# Shaping a minibinder against a chalcone isomerase family protein

Target, an Alloalcanivorax chalcone isomerase family protein or one domain of it: MFAVVLCPILSATVGARPFDAMPACSQAEVKALRFITVGRASLHRPDCNTTSPLSAPLRLDFTYYREIPGDAFAKAARKIIKRNLPAVAFKRLASRIDAFNAAYQTIQEGDRYSLDYHADGTLVLLLNGEAVAREKGDDFASAYLSIWFGERPYSDALKAALMDVGS

Starting binder, 76 residues: MSMTEREMLQALRRKYRKQLPLSEEQIEILIERFEEIFEEFAENNPGVDDETDEGIYYNITIFKLDDALDDFLDNQ

Predicted complex (target, then binder):
């Protein structure tokens, strides 16, 4: 006599990560030199139909097609955050930005960086799903996300495609 | 500078002329800066040309060029 009861009651899904379950709301190619595709990005949010401003939780994923030196990420991130902030705000955040950027590693084809912005205000950098840096504070997360979504982003085309602004 | 680097710069010159709001003079200044970056990289990394695929060499330098493009456009 075989009675296998499939018990659904542990379905509080304690192992479910909210970021892995968030749908990709937009996708875009990542380009260097304006025209050389080096990867793709996707923005994940709990609800893709919202018109809400970008706020936690969200995930910004980057999958790269080429080897990229870790110092290229760190240099670009620092430069772009700086140009998107008032000088006083950047000075207040600079040591936290430098500590976070120190976690960038040289990556290979197929490697993936993610930025997870948590509802508690924590920003986490992940390489292939493993956390390599974290920093708490919505002030930090907002400054860091300005790389892609600020007034002077890395790429206006990438910003528009991820925000779906040009449609 | 290698033949492949020259071909890449010619392709970039054509695309920039067509798609960026830059004068011919500005494009040539930018391309000259890219040539300097290739020369600096080759001077500082002499073993790379002898032992590596040109594709690997370009993967390393592309991001130096991209940083220079970003600076150039931001200062216009």
């Amino acid at each position: 006599m075989f009675a296998v009861v499939l018990c659904p009651i542990l379905s509080a899904t304690v192992g479910a990560r909210p970021f892995d379950a968030m749908p990709a709301c937009s996708q875009a190619e990542v380009k260097a030199l304006r025209f050389i595709t080096v990867g793709r990005a996707s923005l994940h949010r709990p609800d893709c139909n919202t018109t809400s401003p970008l706020s936690a939780p969200l995930r910004l994923d980057f999958t790269y097609y080429r080897e990229i030196p870790g110092d290229a990420f760190a240099k670009a991130a620092r430069k772009i955050i700086k140009r998107n902030l008032p000088a006083v705000a950047f000075k207040r955040l600079a040591s936290r930005i430098d500590a976070f950027n120190a976690a960038y590693q040289t990556i290979q084809e197929g490697d993936r960086y993610s930025l997870d912005y948590h509802a508690d205000g924590t920003l986490v950098l992940l390489l292939n799903g493993e956390a390599v840096a974290r920093e708490k504070g919505d002030d930090f997360a907002s400054a860091y996300l300005s790389i892609w979504f600020g007034e002077r982003p890395y790429s206006d085309a990438l910003k528009a495609a991820l925000m779906d602004v040009g449609s | 500078m290698s033949m492949t680097e020259r071909e890449m710069l010619q392709a970039l010159r054509r695309k920039y002329r067509k798609q960026l709001p830059l004068s011919e003079e500005q494009i040539e200044i930018l391309i000259e800066r890219f040539e300097e970056i290739f020369e600096e990289f080759a001077e500082n990394n002499p073993g790379v040309d002898d032992e590596t695929d040109e594709g690997i060499y370009y993967n390393i330098t592309i991001f130096k060029l991209d940083d220079a493009l970003d600076d150039f456009l931001d200062n216009q």

The binder's first and third helices meet an exposed target segment containing Leu33, Arg34, Phe35 and Ile36. The third also reaches target Tyr154 and the positively charged Arg66, Lys75, Lys79, Arg83 and Arg152.

All structures and outcomes here are computed, reflecting a prediction model's view of each interface rather than any measurement. Each trial is compared with the parent, the best design so far.

## Trial 1

What happens with M8F and Q19E in helix 1 and D66Q in helix 3?

Result: The variant scores below the parent. Phe8 gains packing on target Ile36, but binder residues 16 and 19 both leave target Phe35. Gln66 keeps Asp66's hydrogen bond to the backbone of target Leu33 while losing the one to Tyr154. These losses may outweigh the gain.

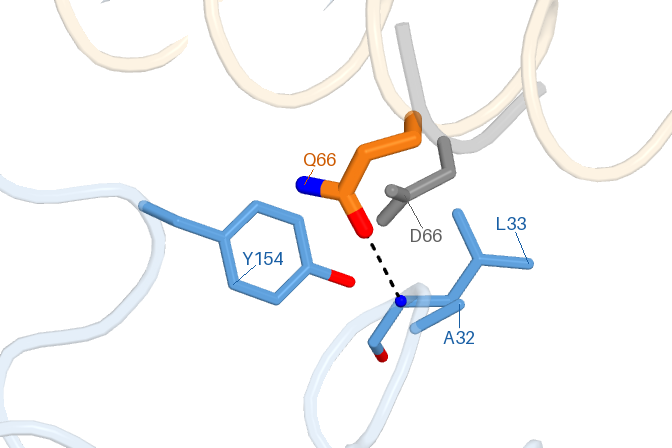
D66Q beside target Ala32, Leu33 and Tyr154, with the old side chain gray, the new one orange and the target blue. Here and below, any dashes link polar atoms that lie close in one sampled model; the text follows the consensus of the predictions, so the two can differ.

## Trial 2

How do F34H in helix 2 and N59D and D66I in helix 3 fare?

Result: They score far below the parent, and the model cannot place the binder reliably. Isoleucine cannot make Asp66's side-chain hydrogen bonds, and histidine is a more polar neighbor for target Leu33 than phenylalanine. Either could outweigh any attraction between Asp59 and target Arg66.

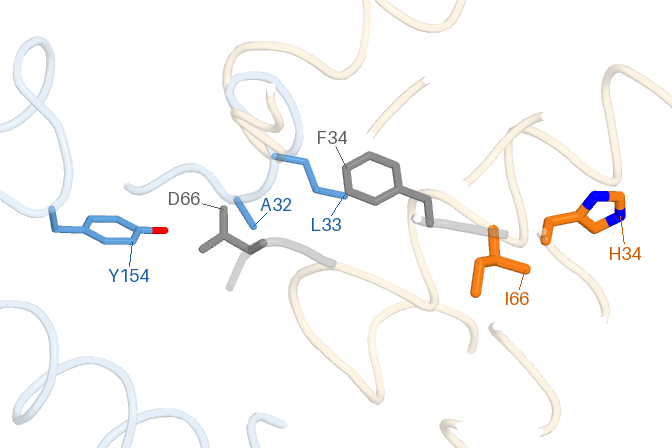
D66I and F34H overlaid on the parent's pose, near target Ala32, Leu33 and Tyr154.

## Trial 3

What about L20I in a loop, with D66Q and D74S in helix 3?

Result: This design falls far below the parent, with no dependable binding geometry. Leu20 rests on target Arg34 in the parent, and Asp74 pairs with target Arg152. Altered branching and a lost charge may compound the change at binder position 66.

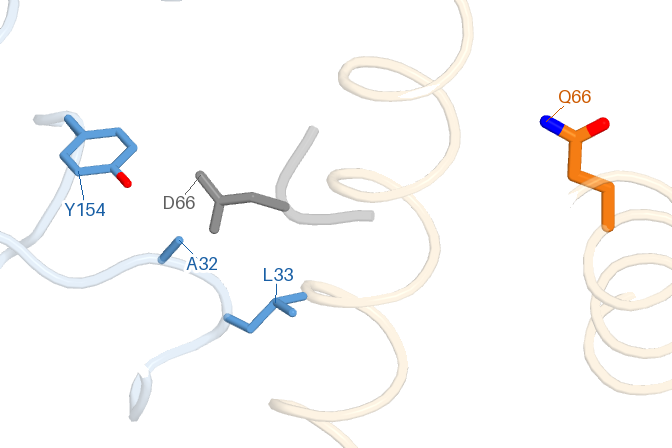
D66Q superposed on the parent's pose, with target Ala32, Leu33 and Tyr154.

## Trial 4

What follows from Y58N in a loop, plus I60N and D71S in helix 3?

Result: The variant scores above the parent, and all three swaps carry forward. Ser71 trades a salt bridge with target Lys79 for a hydrogen bond. Binder Phe63 gains packing on target Ala72, and binder Asp66 on Tyr154. Positions 58 and 60 make no steady target contact before or after, so the contacts leave their role unexplained.

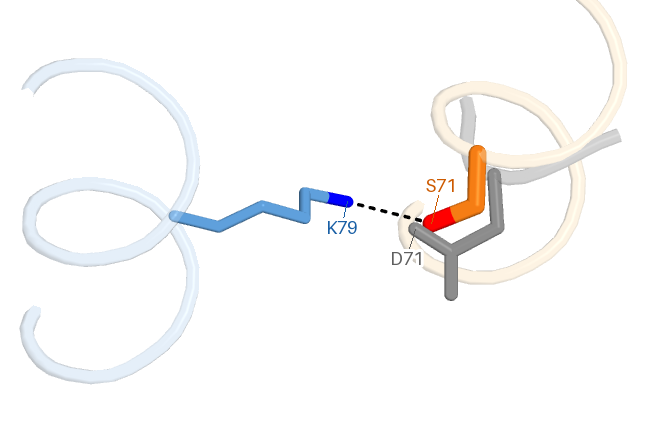
D71S next to target Lys79.

## Trial 5

How does helix 3 take N59L, D66Y and D74F?

Result: It scores far below the parent, and its placement is uncertain. Three polar side chains become bulkier and more hydrophobic. Tyrosine may be too large for Asp66's spot between target Leu33 and Tyr154, and phenylalanine cannot keep Asp74's salt bridge to target Arg152.

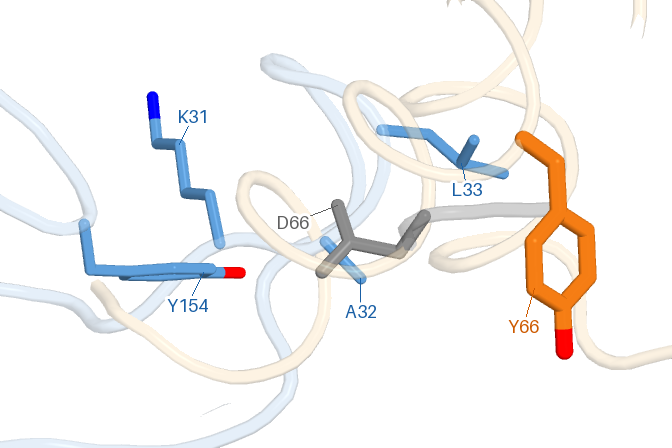
D66Y laid onto the parent's pose, among target Lys31, Ala32, Leu33 and Tyr154.

## Trial 6

Where do Q19E in helix 1 and L65M and D70I in helix 3 lead?

Result: The design scores above the parent and replaces it. Ile70 gives up salt bridges to target Lys79 and Arg83 and packs against Ala76, Lys79, Ile80 and Tyr154. This suggests a hydrophobic patch among the charges, though the swap is not tested alone. Met65 keeps the contact with target Leu33. Glu19 leaves target Phe35, which binder Met3 and Ala11 now touch.

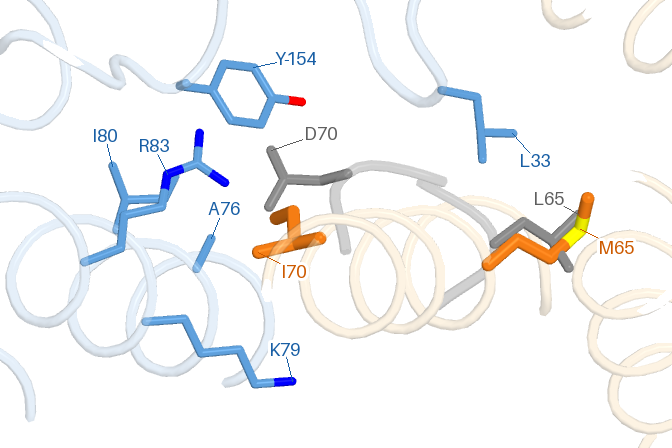
D70I and L65M with target Leu33, Ala76, Lys79, Ile80, Arg83 and Tyr154.

## Trial 7

What comes of L12D in helix 1, with D67Q and L69F in helix 3?

Result: The score drops far below the parent's, and no trustworthy complex emerges. Leu12 covers target Leu33 and Phe35 in the parent, so aspartate probably puts a charge in a greasy spot. Gln67 also forfeits a salt bridge to target Lys79, and Phe69 may crowd target Leu33.

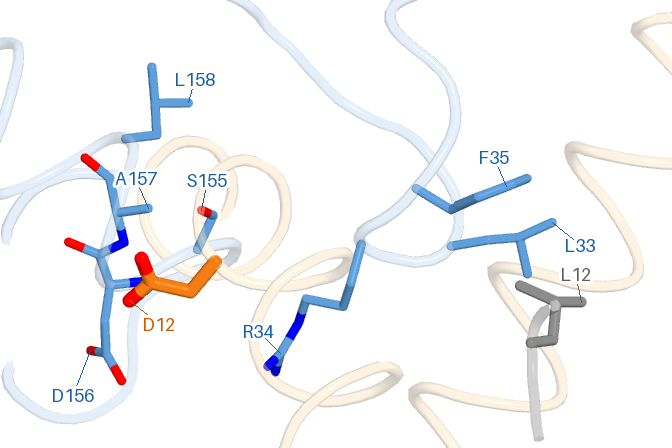
L12D overlaid on the parent's pose, with target Leu33 to Phe35 and Ser155 to Leu158.

## Trial 8

How do M8F in helix 1 and N59S and D66Q in helix 3 perform together?

Result: They score far above the parent, and all are kept. Where Met8 only grazes target Ile36, Phe8 lies against both Phe35 and Ile36. Ser59 retains the hydrogen bond to target Arg66 and adds one to the backbone of Glu67. Gln66 packs less than aspartate but holds both hydrogen bonds, to target Leu33's backbone and to Tyr154. Every swap from trial 1 is now present, so their value evidently depends on the surrounding sequence.

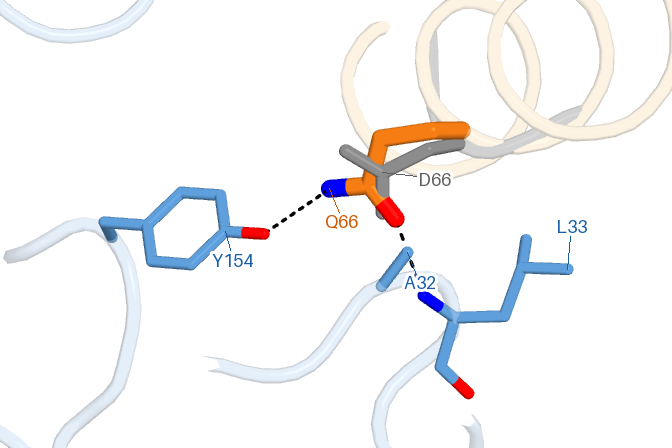
D66Q alongside target Ala32, Leu33 and Tyr154.

## Trial 9

What do N60Q, F63M and L69Y do in helix 3?

Result: The variant lands below the parent. Gln60 gains packing on target Pro69, and Tyr69 extends from target Leu33 to Arg34. However, Met63 lacks Phe63's contact with target Ala32, and binder Ile62 slips off Leu33. The broad ring may fill this site better than a flexible chain.

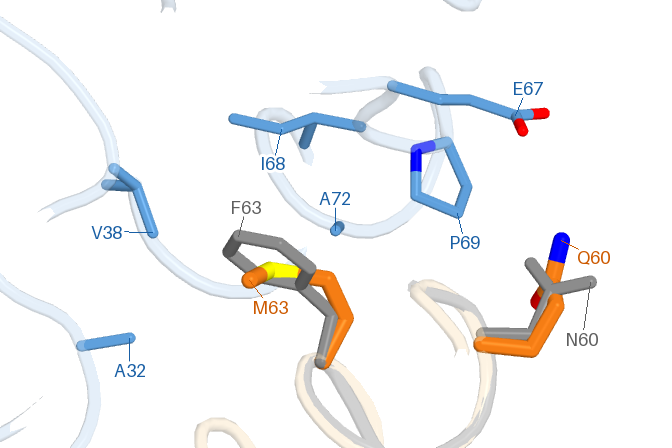
F63M and N60Q near target Ala32, Val38, Glu67, Ile68, Pro69 and Ala72.

## Trial 10

What is the effect of D53N in a loop, with I62V and M65Q in helix 3?

Result: The design scores far below the parent and has no reliable docked position. Ile62 and Met65 both cover target Leu33 in the parent. Shortening one and making the other polar plausibly weakens that cover, whereas Asp53 only brushes target Arg66.

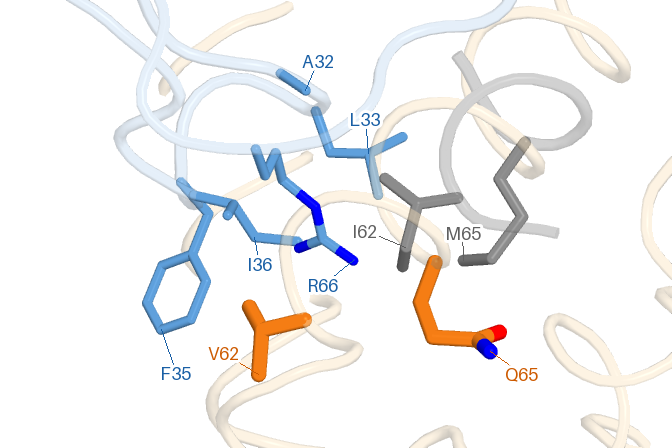
I62V and M65Q superposed on the parent's pose, near target Ala32, Leu33, Phe35, Ile36 and Arg66.

## Trial 11

And E19D in helix 1, with I62A and D74S in helix 3?

Result: Far below the parent is where this one scores, its placement unresolved. Alanine probably leaves a gap where Ile62 meets target Leu33 and Ile36. The parent's Glu19 now pairs with target Arg34, and its Asp74 with Arg83. The shorter acid may not reach, and serine has no charge.

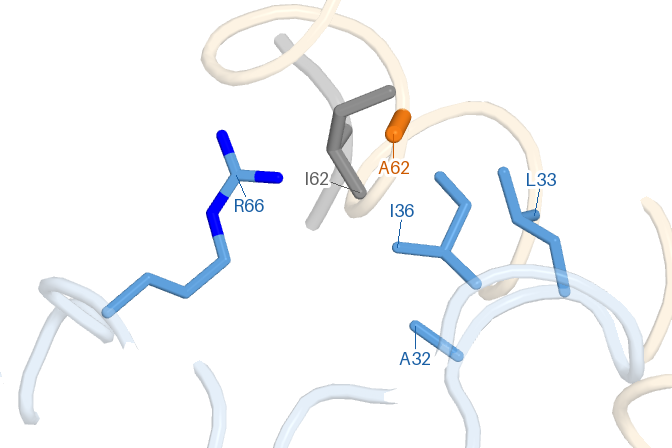
I62A laid onto the parent's pose, with target Ala32, Leu33, Ile36 and Arg66.

## Trial 12

How does helix 1 respond to F8L, Y16D and E19R?

Result: It scores far below the parent, without a convincing complex. Leucine offers target Phe35 and Ile36 less surface than Phe8. Aspartate is likely too short for Tyr16's hydrogen bond to target Leu33's backbone, and Arg19 would face a like charge in target Arg34.

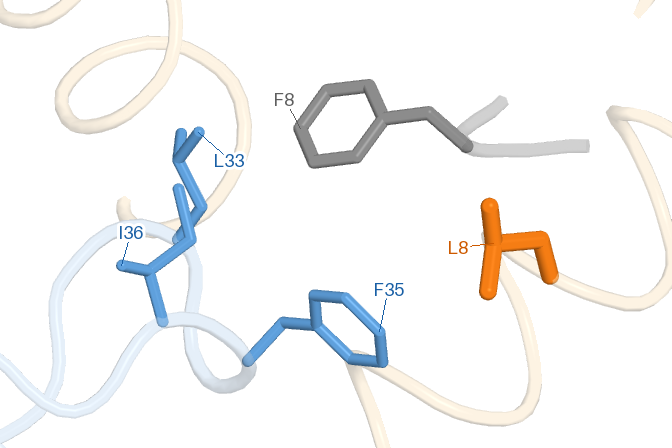
F8L overlaid on the parent's pose, beside target Leu33, Phe35 and Ile36.

## Trial 13

What happens when E19M in helix 1, D53N in a loop and I62D in helix 3 combine?

Result: Together they score far below the parent, and the model finds no firm arrangement. Asp62 would bring charge against target Leu33 and Ile36, a likely penalty, while Met19 cannot form Glu19's salt bridge with target Arg34.

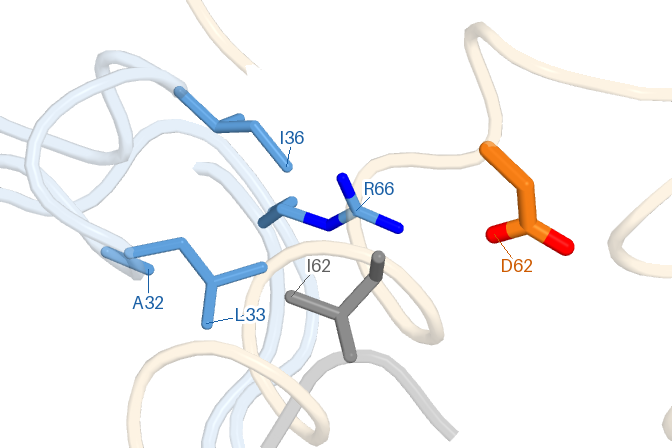
I62D superposed on the parent's pose, near target Ala32, Leu33, Ile36 and Arg66.

## Trial 14

What if F8M, Q66D and S71D restore three starting residues in helices 1 and 3?

Result: The variant scores far below the parent. Asp66 makes both hydrogen bonds and Asp71 pairs with target Lys79, so the local contacts there do not explain the drop. Helix 1 may: Met8 loses target Phe35 and only skims Ile36, while binder Glu19 and Leu20 let go of target Arg34. Ser59 remains, but is not enough in this setting.

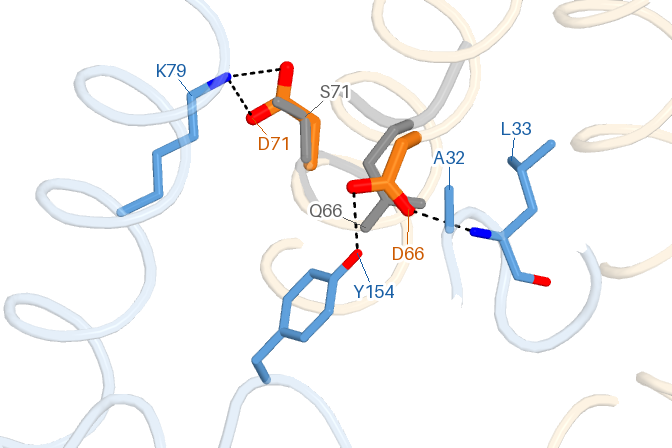
Q66D and S71D with target Ala32, Leu33, Lys79 and Tyr154.

## Trial 15

How do N58E in a loop and S59W and Q66F in helix 3 fare?

Result: They fall far below the parent, leaving the binder's position in doubt. Asn58 hardly meets the target, but Ser59 hydrogen-bonds to target Arg66 and Glu67, and Gln66 to target Leu33 and Tyr154. Large rings probably disrupt both polar sites.

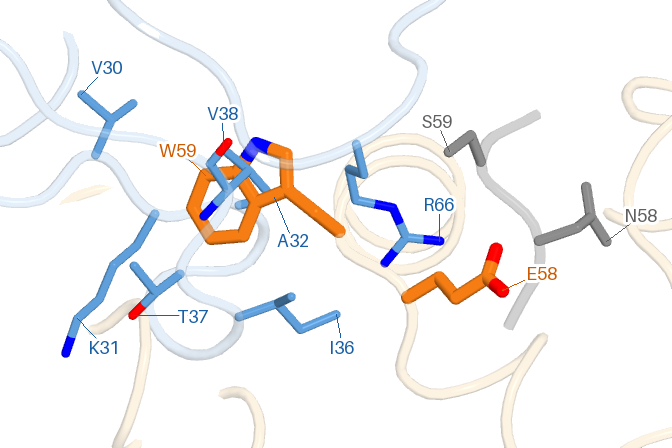
S59W and N58E laid onto the parent's pose, near target Val30 to Ala32, Ile36 to Val38, and Arg66.

## Trial 16

What about L12I in helix 1, with S59D and Q66M in helix 3?

Result: The score is far below the parent's, with no settled binding mode. Methionine approximates glutamine's size but lacks its hydrogen-bonding amide. Asp59 may be repelled by target Glu67, and Ile12 may fit target Phe35 differently from leucine.

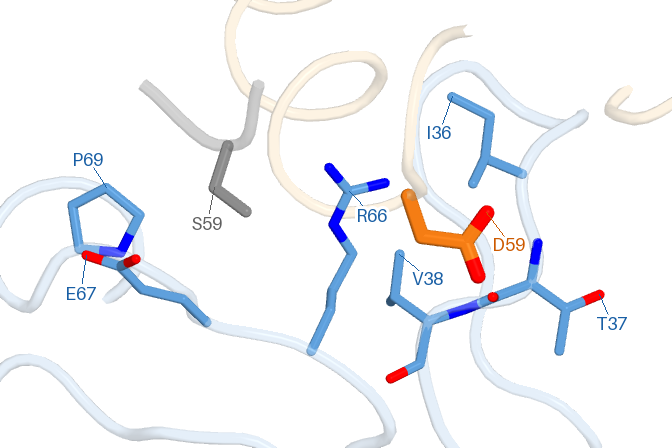
S59D overlaid on the parent's pose, with target Ile36 to Val38, Arg66, Glu67 and Pro69.

## Trial 17

Where do E19D in helix 1 and F63L and Q66N in helix 3 leave the design?

Result: It scores far below the parent. Asn66 preserves both hydrogen bonds, but Asp19 loses the salt bridge to target Arg34. Leu63 keeps target Ile68 and Ala72 while missing Ala32 and Pro69, and binder Ser59 loses its bond to target Arg66. Reach seems to matter even when the chemistry stays similar.

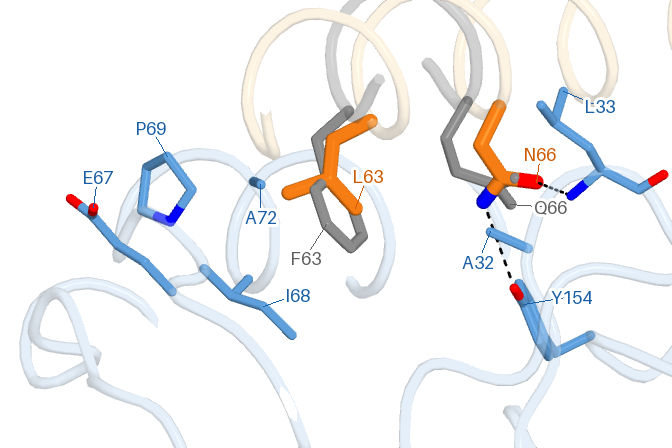
F63L and Q66N among target Ala32, Leu33, Glu67, Ile68, Pro69, Ala72 and Tyr154.

## What the predictions favor

The best design comes from trial 8 and scores far above the start, with a confidently predicted interface. It carries M8F, Q19E, Y58N, N59S, I60N, L65M, D66Q, D70I and D71S.

Its sequence: MSMTEREFLQALRRKYRKELPLSEEQIEILIERFEEIFEEFAENNPGVDDETDEGIYNSNTIFKMQDALISFLDNQ

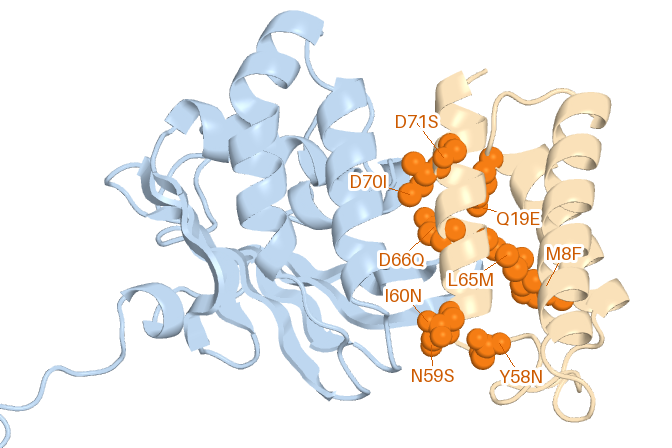
The whole final complex, target pale blue and binder pale orange, with side chains that differ from the start as orange spheres.

Because the swaps come in groups, each position's preference is an inference. The predictions favor hydrophobic cover for the target's exposed segment: binder Phe8 and Leu12 on Phe35, and binder Tyr16, Phe34, Ile62, Met65 and Leu69 around Leu33. They also favor a ring at binder position 63, by target Ile68 and Pro69, and isoleucine at 70, by target Ala76 and Ile80.

Binder position 66 suits a side chain that hydrogen-bonds to target Leu33's backbone and Tyr154, glutamine in the best design. Position 59 suits a small, neutral polar residue such as serine. At the edges, binder Glu19, Asp67 and Asp74 pair with target Arg34, Lys79 and Arg83, respectively.

The predictions argue against charge at binder positions 12 and 62, shrinking 62 or 63, and hydrophobic or bulky aromatic replacements at 59 and 66.